Mutating a nanobody against a SET domain protein

The target is a SET domain-containing protein from Bacteroidota, and the sequence shown may be just one domain of it.

Target sequence: MLSLPHLYVAPSDLGGRGVFTARSIPPETIIELAPVILLSAEDRVIIHETHLHDYYFQWDGNRAAIALGLGSIYNHANQANAAFKLDYEFKQIRFAAVCEISAGSEITVDYRLGAPDMKLWFTDES

The binder is a nanobody of 113 residues. Both chains are numbered sequentially, with no antibody numbering scheme.

Starting nanobody: QVQLQESGGGLVQPGGSLRLSCAASGTSARLRSMGWYRQAPGKERELVASITYRGNILYAESVEGRFTISRDNVKNTLYLQMNSLKPEDTAMYYCRDRDTGSWGQGTQVTVSS

The target's site combines helical residues (R44, V45, H48, E49, H53, D54, Y55, Y111, R112), strand residues (F57, Q58) and loop residues (Y56, S72, H76). It offers many aromatic rings, interspersed with charges and accessible backbone groups. No binding measurements enter this account, as every structure and outcome is computed.

Each design mutates the baseline, the best binder so far, and replaces it only by improving on it. Mutations are always in the binder.

We begin with I57->L/R98->I. In CDR2, I57 hydrogen-bonds through its backbone to target R44 and Q58. In CDR3, R98 hydrogen-bonds to target H48, forms a salt bridge with E49 and rests against H53. The pair leaves the predicted hold on the target about as it was. L57 keeps the bond to R44, loses that to Q58 and reaches target M118, while I98 only grazes H53. The salt bridge seems dispensable, perhaps because exposed charges are already well satisfied by water.

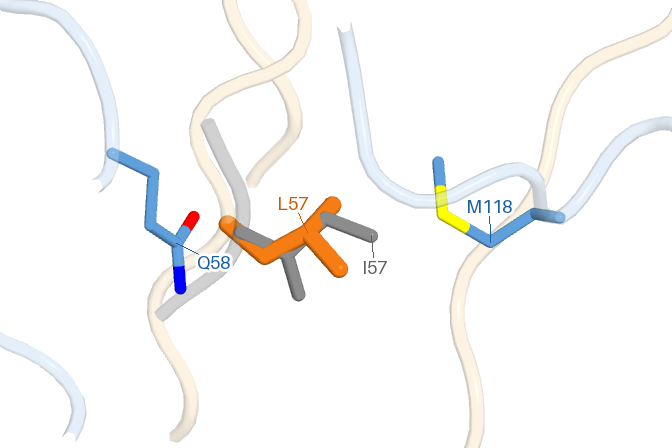
I57->L beside target Q58 and M118, with the old side chain gray, the new one orange and target residues blue. Throughout, dashed lines are the polar contacts of just the one model drawn; the text counts only contacts that most of the models share.

Next is L31->H/S50->G. L31, in CDR1, lies against target H76, Y111 and R112, and S50, in CDR2, hydrogen-bonds to target H48. When these mutations enter the baseline, predicted binding declines. H31 keeps the same neighbors, but glycine has no hydroxyl to offer H48. The missing bond is a plausible cost, though the more polar residue at 31 may contribute.

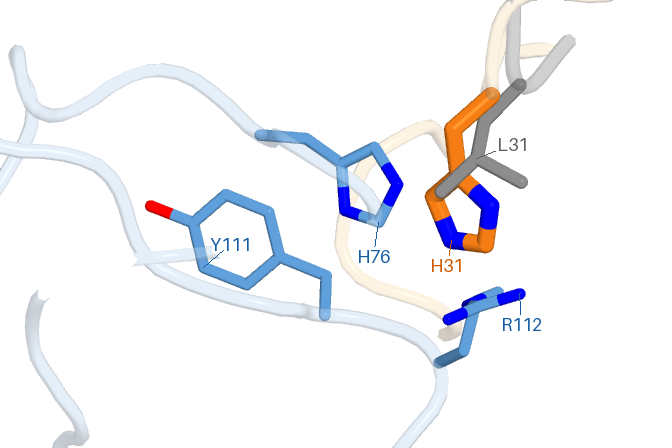
L31->H with target H76, Y111 and R112.

L31->R/N56->H changes that leucine along with CDR2's N56, which lies on target Y56 and hydrogen-bonds to the backbone of Y56 and Q58. The computed verdict is impaired binding. R31 trades its packing for a hydrogen bond to target N75. H56 keeps the bond to Y56 and leans on target F57 and Q58, but the binder shifts, and both 56 and 57 lose their bonds to Q58. The larger residues may fit less neatly.

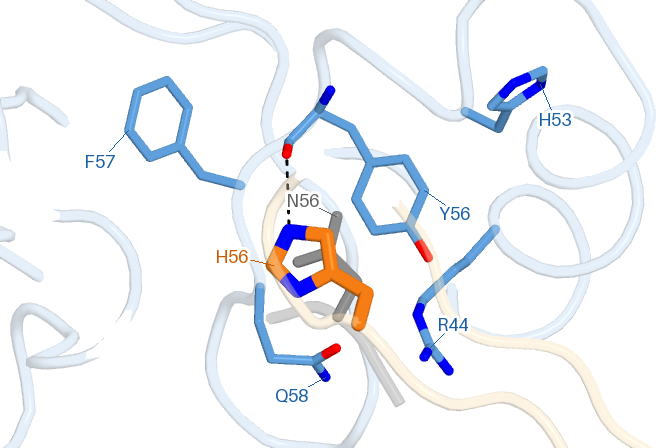
N56->H among target R44, H53, Y56, F57 and Q58.

N56->F/R98->H puts rings in place of the asparagine on target Y56 and the arginine by target H48 and E49. Predicted affinity worsens greatly. The model cannot place the binder reliably, so there are no new contacts to read. Phenylalanine may be too bulky so near the target backbone, but the two mutations cannot be separated here.

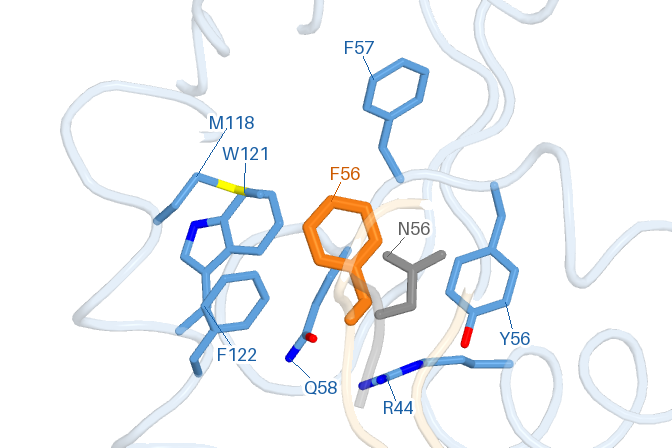
N56->F with target R44, Y56, F57, Q58, M118, W121 and F122.

L31->H/T52->Y alters the leucine against target H76, Y111 and R112 and a CDR2 threonine that touches target H53. The expected change in binding is a decrease. H31 again keeps its neighbors, and Y52 covers target H48 as well as H53. Despite some gains nearby, binder S50 loses its bond to H48, R98 its bond to the H48 backbone, and I57 its bond to target Q58. The tyrosine may crowd its neighbors, although H31 is common to two weaker designs.

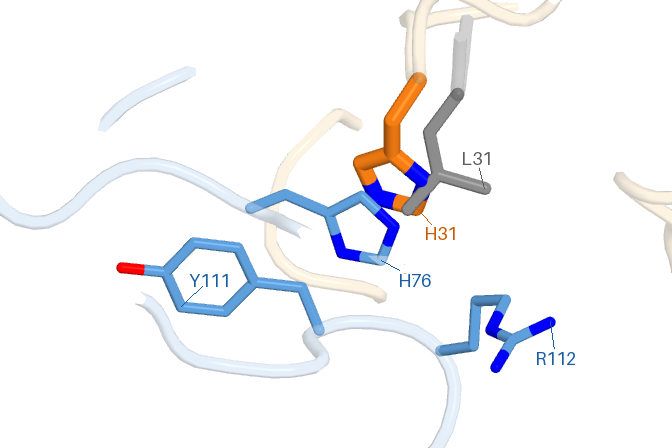
L31->H beside target H76, Y111 and R112.

T52->Q/R98->L replaces two residues that touch target H53, the arginine also engaging H48 and E49. The modelled interaction loses much of its strength, and no dependable binding mode emerges. Since a hydrophobic residue at 98 was tolerated earlier, suspicion leans toward the longer side chain at 52.

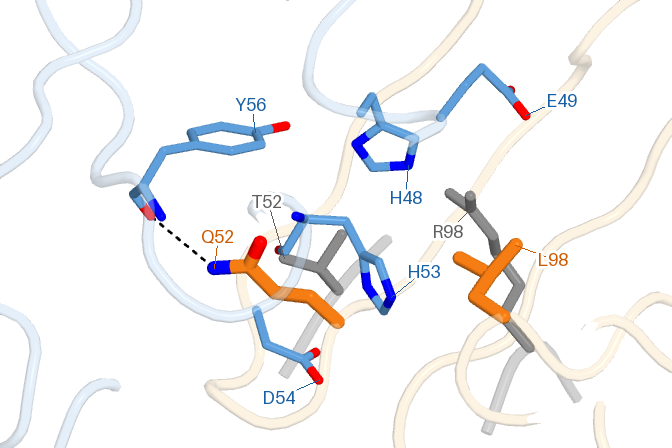
T52->Q/R98->L with target H48, E49, H53, D54 and Y56.

In Y53->S/D99->N, the CDR2 tyrosine lies against target H76 and Y111 and bonds to the H76 backbone, while CDR3's D99 sits near the like charge of target D54. These mutations leave the predicted grip roughly unchanged. The binder shifts, S53 hydrogen-bonds to D54, and neutral N99 hardly touches it. Binder S33 switches its bond from D54 to target H53. Relief of repulsion and new bonds may offset the lost ring.

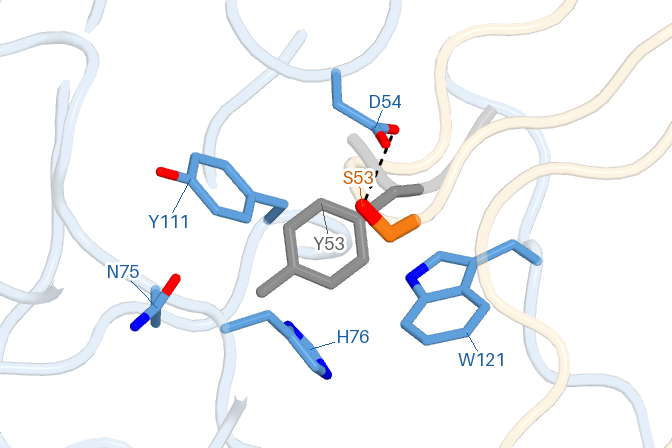
Y53->S with target D54, N75, H76, Y111 and W121.

N56->I/R98->H removes the asparagine's bonds to the backbone of target Y56 and Q58 and the arginine's salt bridge to target E49. With both in place, predicted binding declines. I56 rests on target Y56, F57 and Q58, and H98 only on H53. The binder moves, losing bonds from R54 to target D54 and from I57 to Q58. This design differs from N56->F/R98->H only at 56, so isoleucine appears easier to accommodate there than phenylalanine.

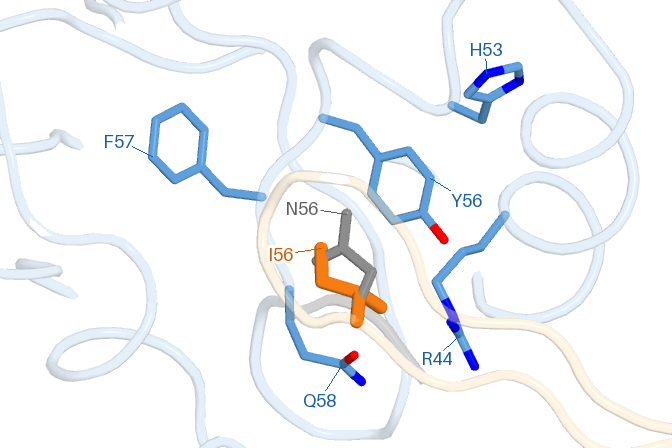
N56->I among target R44, H53, Y56, F57 and Q58.

N56->L/R98->T revisits the same residues, one on target Y56, the other by H48, E49 and H53. The computed verdict is severe impairment, with no trustworthy placement of the binder. Contacts cannot explain this, though it fits the idea that bulk at 56 is unwelcome.

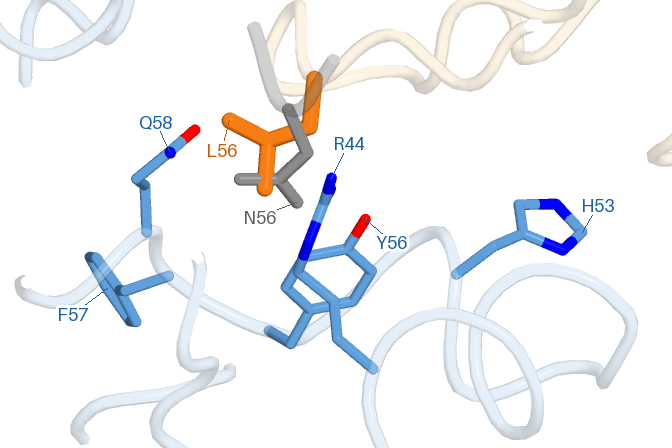
N56->L among target R44, H53, Y56, F57 and Q58.

L31->N/S50->D makes the leucine on target H76, Y111 and R112 polar, and gives a charge to the serine bonded to target H48. Predicted affinity is about maintained. In a shifted complex, N31 touches only H76, while D50 both bonds to and presses against H48. Binder I57 and R98 each lose a hydrogen bond. A carboxylate is a good partner for histidine and may compensate for these losses.

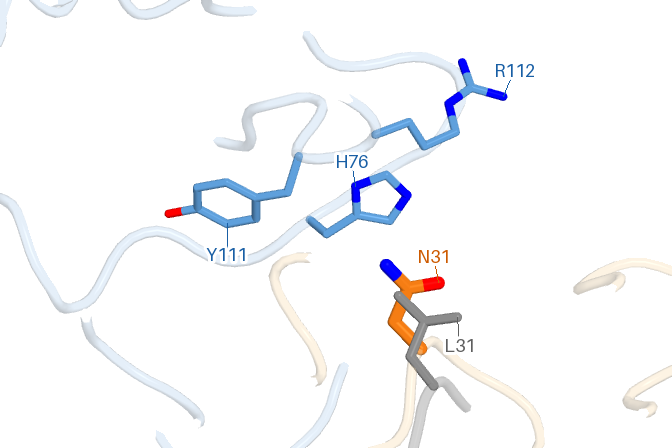
L31->N with target H76, Y111 and R112.

L58->P/R98->K changes a CDR2 leucine lying on target V45 and H48, and the arginine paired with target E49. Binding is expected to decrease. K98 preserves the salt bridge, but P58 makes only glancing contacts. The binder shifts, and I57 loses both backbone bonds, to target R44 and Q58. Proline restricts the backbone and offers less hydrophobic reach, making it the likelier cause.

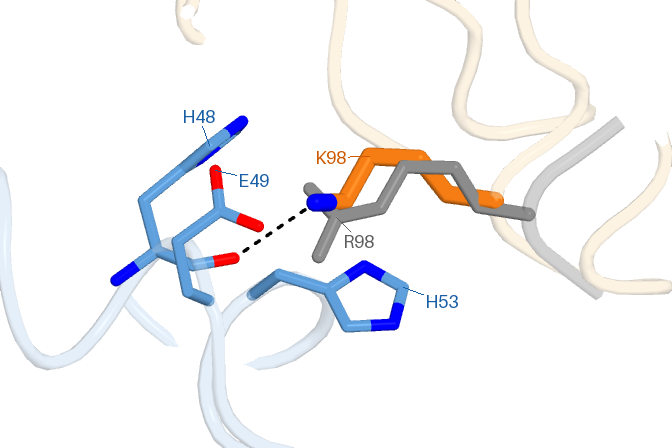
R98->K with target H48, E49 and H53.

T52->D/Y53->D puts acids where threonine touches target H53 and tyrosine meets target H76 and Y111. The interaction is predicted to lose strength sharply, and the model settles on no convincing complex. Two more negative charges near target D54, which already faces binder D99, would plausibly be repelled.

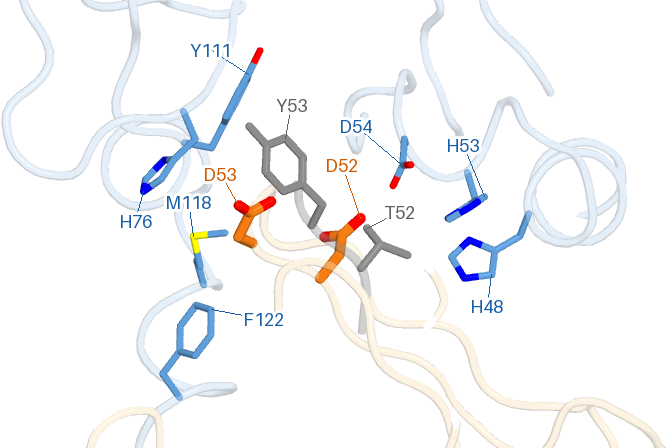
T52->D/Y53->D with target H48, H53, D54, H76, Y111, M118 and F122.

Now consider S33->H/R54->Q. S33, in CDR1, hydrogen-bonds to target D54. R54, in CDR2, nestles among target D54, Y55, F57, S72 and Y111, bonding to Y111 and the backbone of D54, Y55 and S72. The pair leaves the predicted hold far looser, without a reliable structure. Glutamine lacks the charge and reach that may suit this aromatic pocket, and histidine may overfill the serine's place.

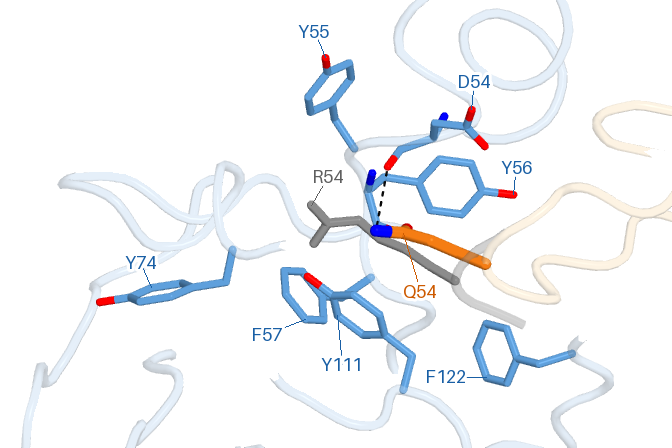
R54->Q with target D54, Y55, Y56, F57, Y74, Y111 and F122.

S33->H/N56->Q enlarges the serine bonded to target D54 and the asparagine bonded to the backbone of target Y56 and Q58. When it is introduced, predicted binding falls steeply, and the binder's position is uncertain. R54 is intact this time, which suggests that extra size at 33, 56 or both is harmful in itself.

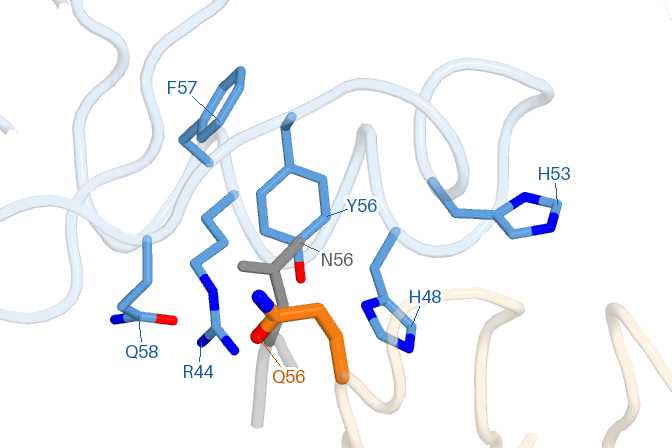
N56->Q with target R44, H48, H53, Y56, F57 and Q58.

R54->F/R98->A replaces the arginine among target Y55, F57 and Y111 and the one paired with target E49. The computed verdict is heavy impairment, with no credible complex to inspect. Phenylalanine might seem suited to aromatic neighbors, but it cannot donate side-chain hydrogen bonds to the backbone lining the pocket. Losing two positive charges at once may also matter.

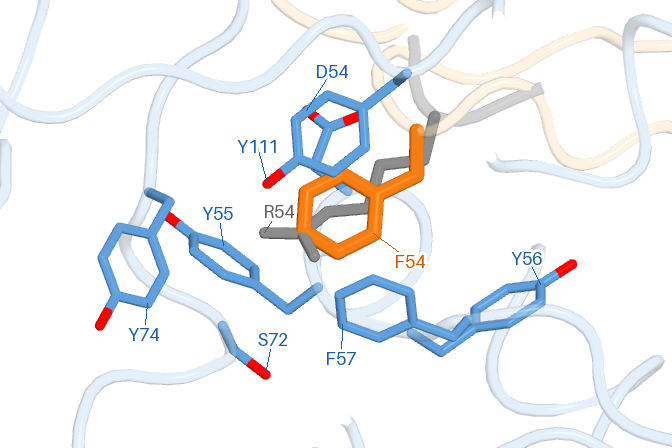
R54->F with target D54, Y55, Y56, F57, S72, Y74 and Y111.

R54->K/R98->L changes the same two arginines, in the target's Y55 pocket and beside its E49. Predicted affinity improves, and this design becomes the baseline. The binder shifts, with K54 bonding to the Y55 backbone and lying against Y55, F57 and Y111. L98 just brushes target H53, and I57 loses its bond to target Q58. These sparser contacts do not explain the gain. Still, lysine keeps a flexible cation among the rings, which glutamine and phenylalanine could not.

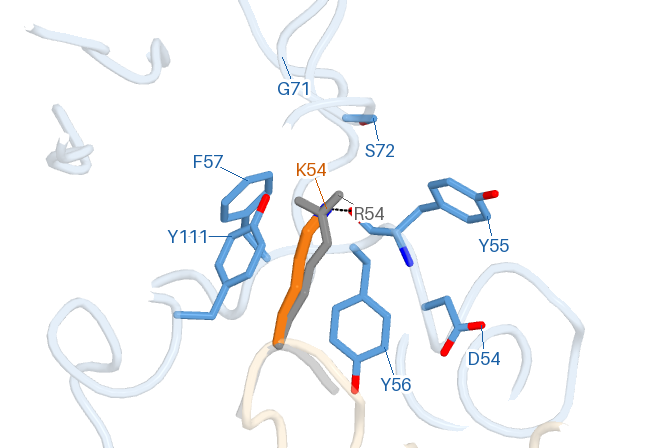
R54->K with target D54, Y55, Y56, F57, G71, S72 and Y111.

On this baseline comes A29->G/N56->A. A29, in CDR1, has no lasting target contact, while N56 touches target Y56 and Q58 and bonds to their backbone. The expected change is a large increase in binding, and both mutations are carried forward. G29 still makes no lasting contact, and A56 keeps the packing without the bonds. As the binder shifts, I57 regains its bond to Q58, S50 settles against target H48 and T52 against Y56. A small residue at 56 probably lets CDR2 seat better, though added flexibility from glycine may share the credit.

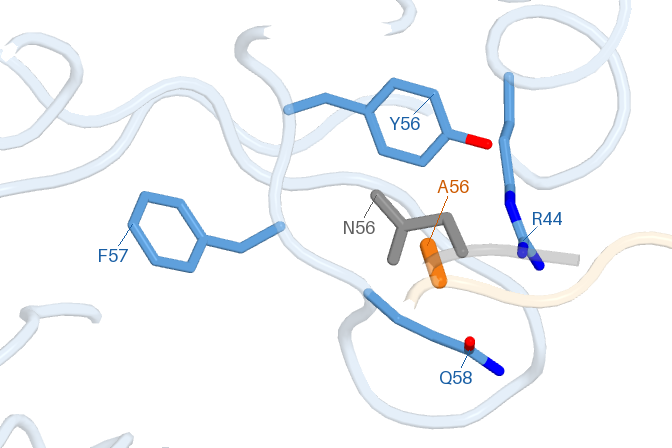
N56->A with target R44, Y56, F57 and Q58.

L31->I/S33->I changes the leucine on target H76, Y111 and R112, and the serine that now bonds to target H53 and D54. The modelled interaction loses a great deal of strength against the baseline. I31 has no stable contact, and I33 touches target H48 and H53 but cannot make the serine's bonds. Binder K54 swaps its bond from the backbone of target Y55 to that of D54. Branching near the backbone may fit poorly at either position, and the lost hydroxyl probably adds to the cost.

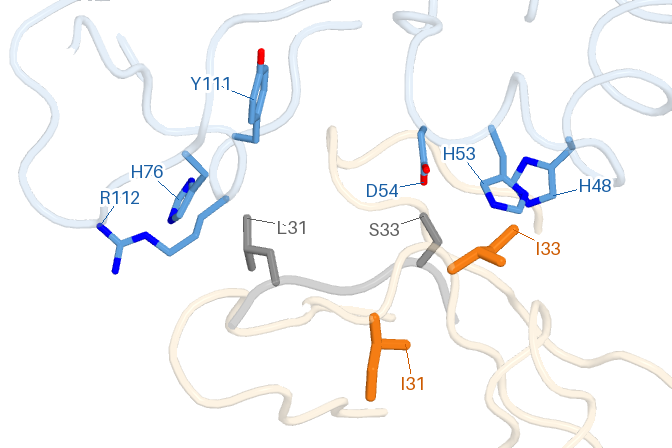
L31->I/S33->I with target H48, H53, D54, H76, Y111 and R112.

The best design overall is therefore A29->G/R54->K/N56->A/R98->L. It is predicted to bind far better than the starting nanobody, with a confidently modelled interface.

Final nanobody: QVQLQESGGGLVQPGGSLRLSCAASGTSGRLRSMGWYRQAPGKERELVASITYKGAILYAESVEGRFTISRDNVKNTLYLQMNSLKPEDTAMYYCRDLDTGSWGQGTQVTVSS

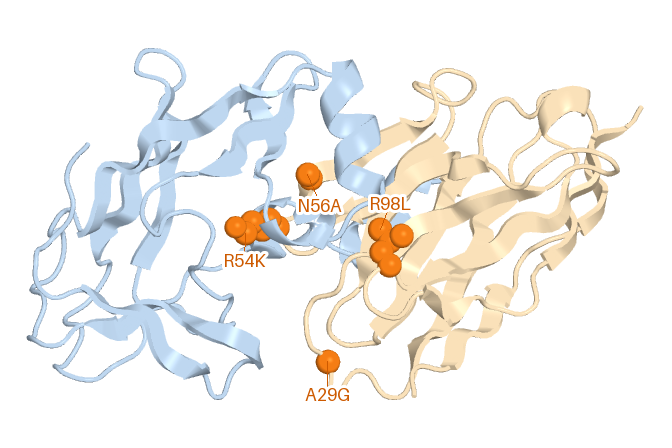
The final complex, with the target pale blue, the binder pale orange and side chains that differ from the start as orange spheres.

What this target wants must be inferred with care, since every design changes two residues. The predictions favor an interface carried mainly by CDR2. Binder position 54 suits a flexible cation, lysine in the best design, that lies among target Y55, F57 and Y111 and bonds to the backbone of Y55 and S72. Position 56 does best small, beside the backbone bonds from binder 57 to target R44 and Q58. Leucine at 58 covers target V45 and H48, and a small hydrogen-bonding residue at 50 engages H48. Binder T52 and Y53 supply further packing, although serine at 53 is tolerated alongside N99.

Outside CDR2, the predictions favor serine at 33 for target H53 and D54, leucine at 31 against target H76, Y111 and R112, and glycine at 29 together with A56. Position 98 needs no salt bridge, and in the final model its leucine rests on target H48 and H53. They argue against larger residues at 33, 52 and 56, proline at 58, paired acids at 52 and 53, and an uncharged residue at 54.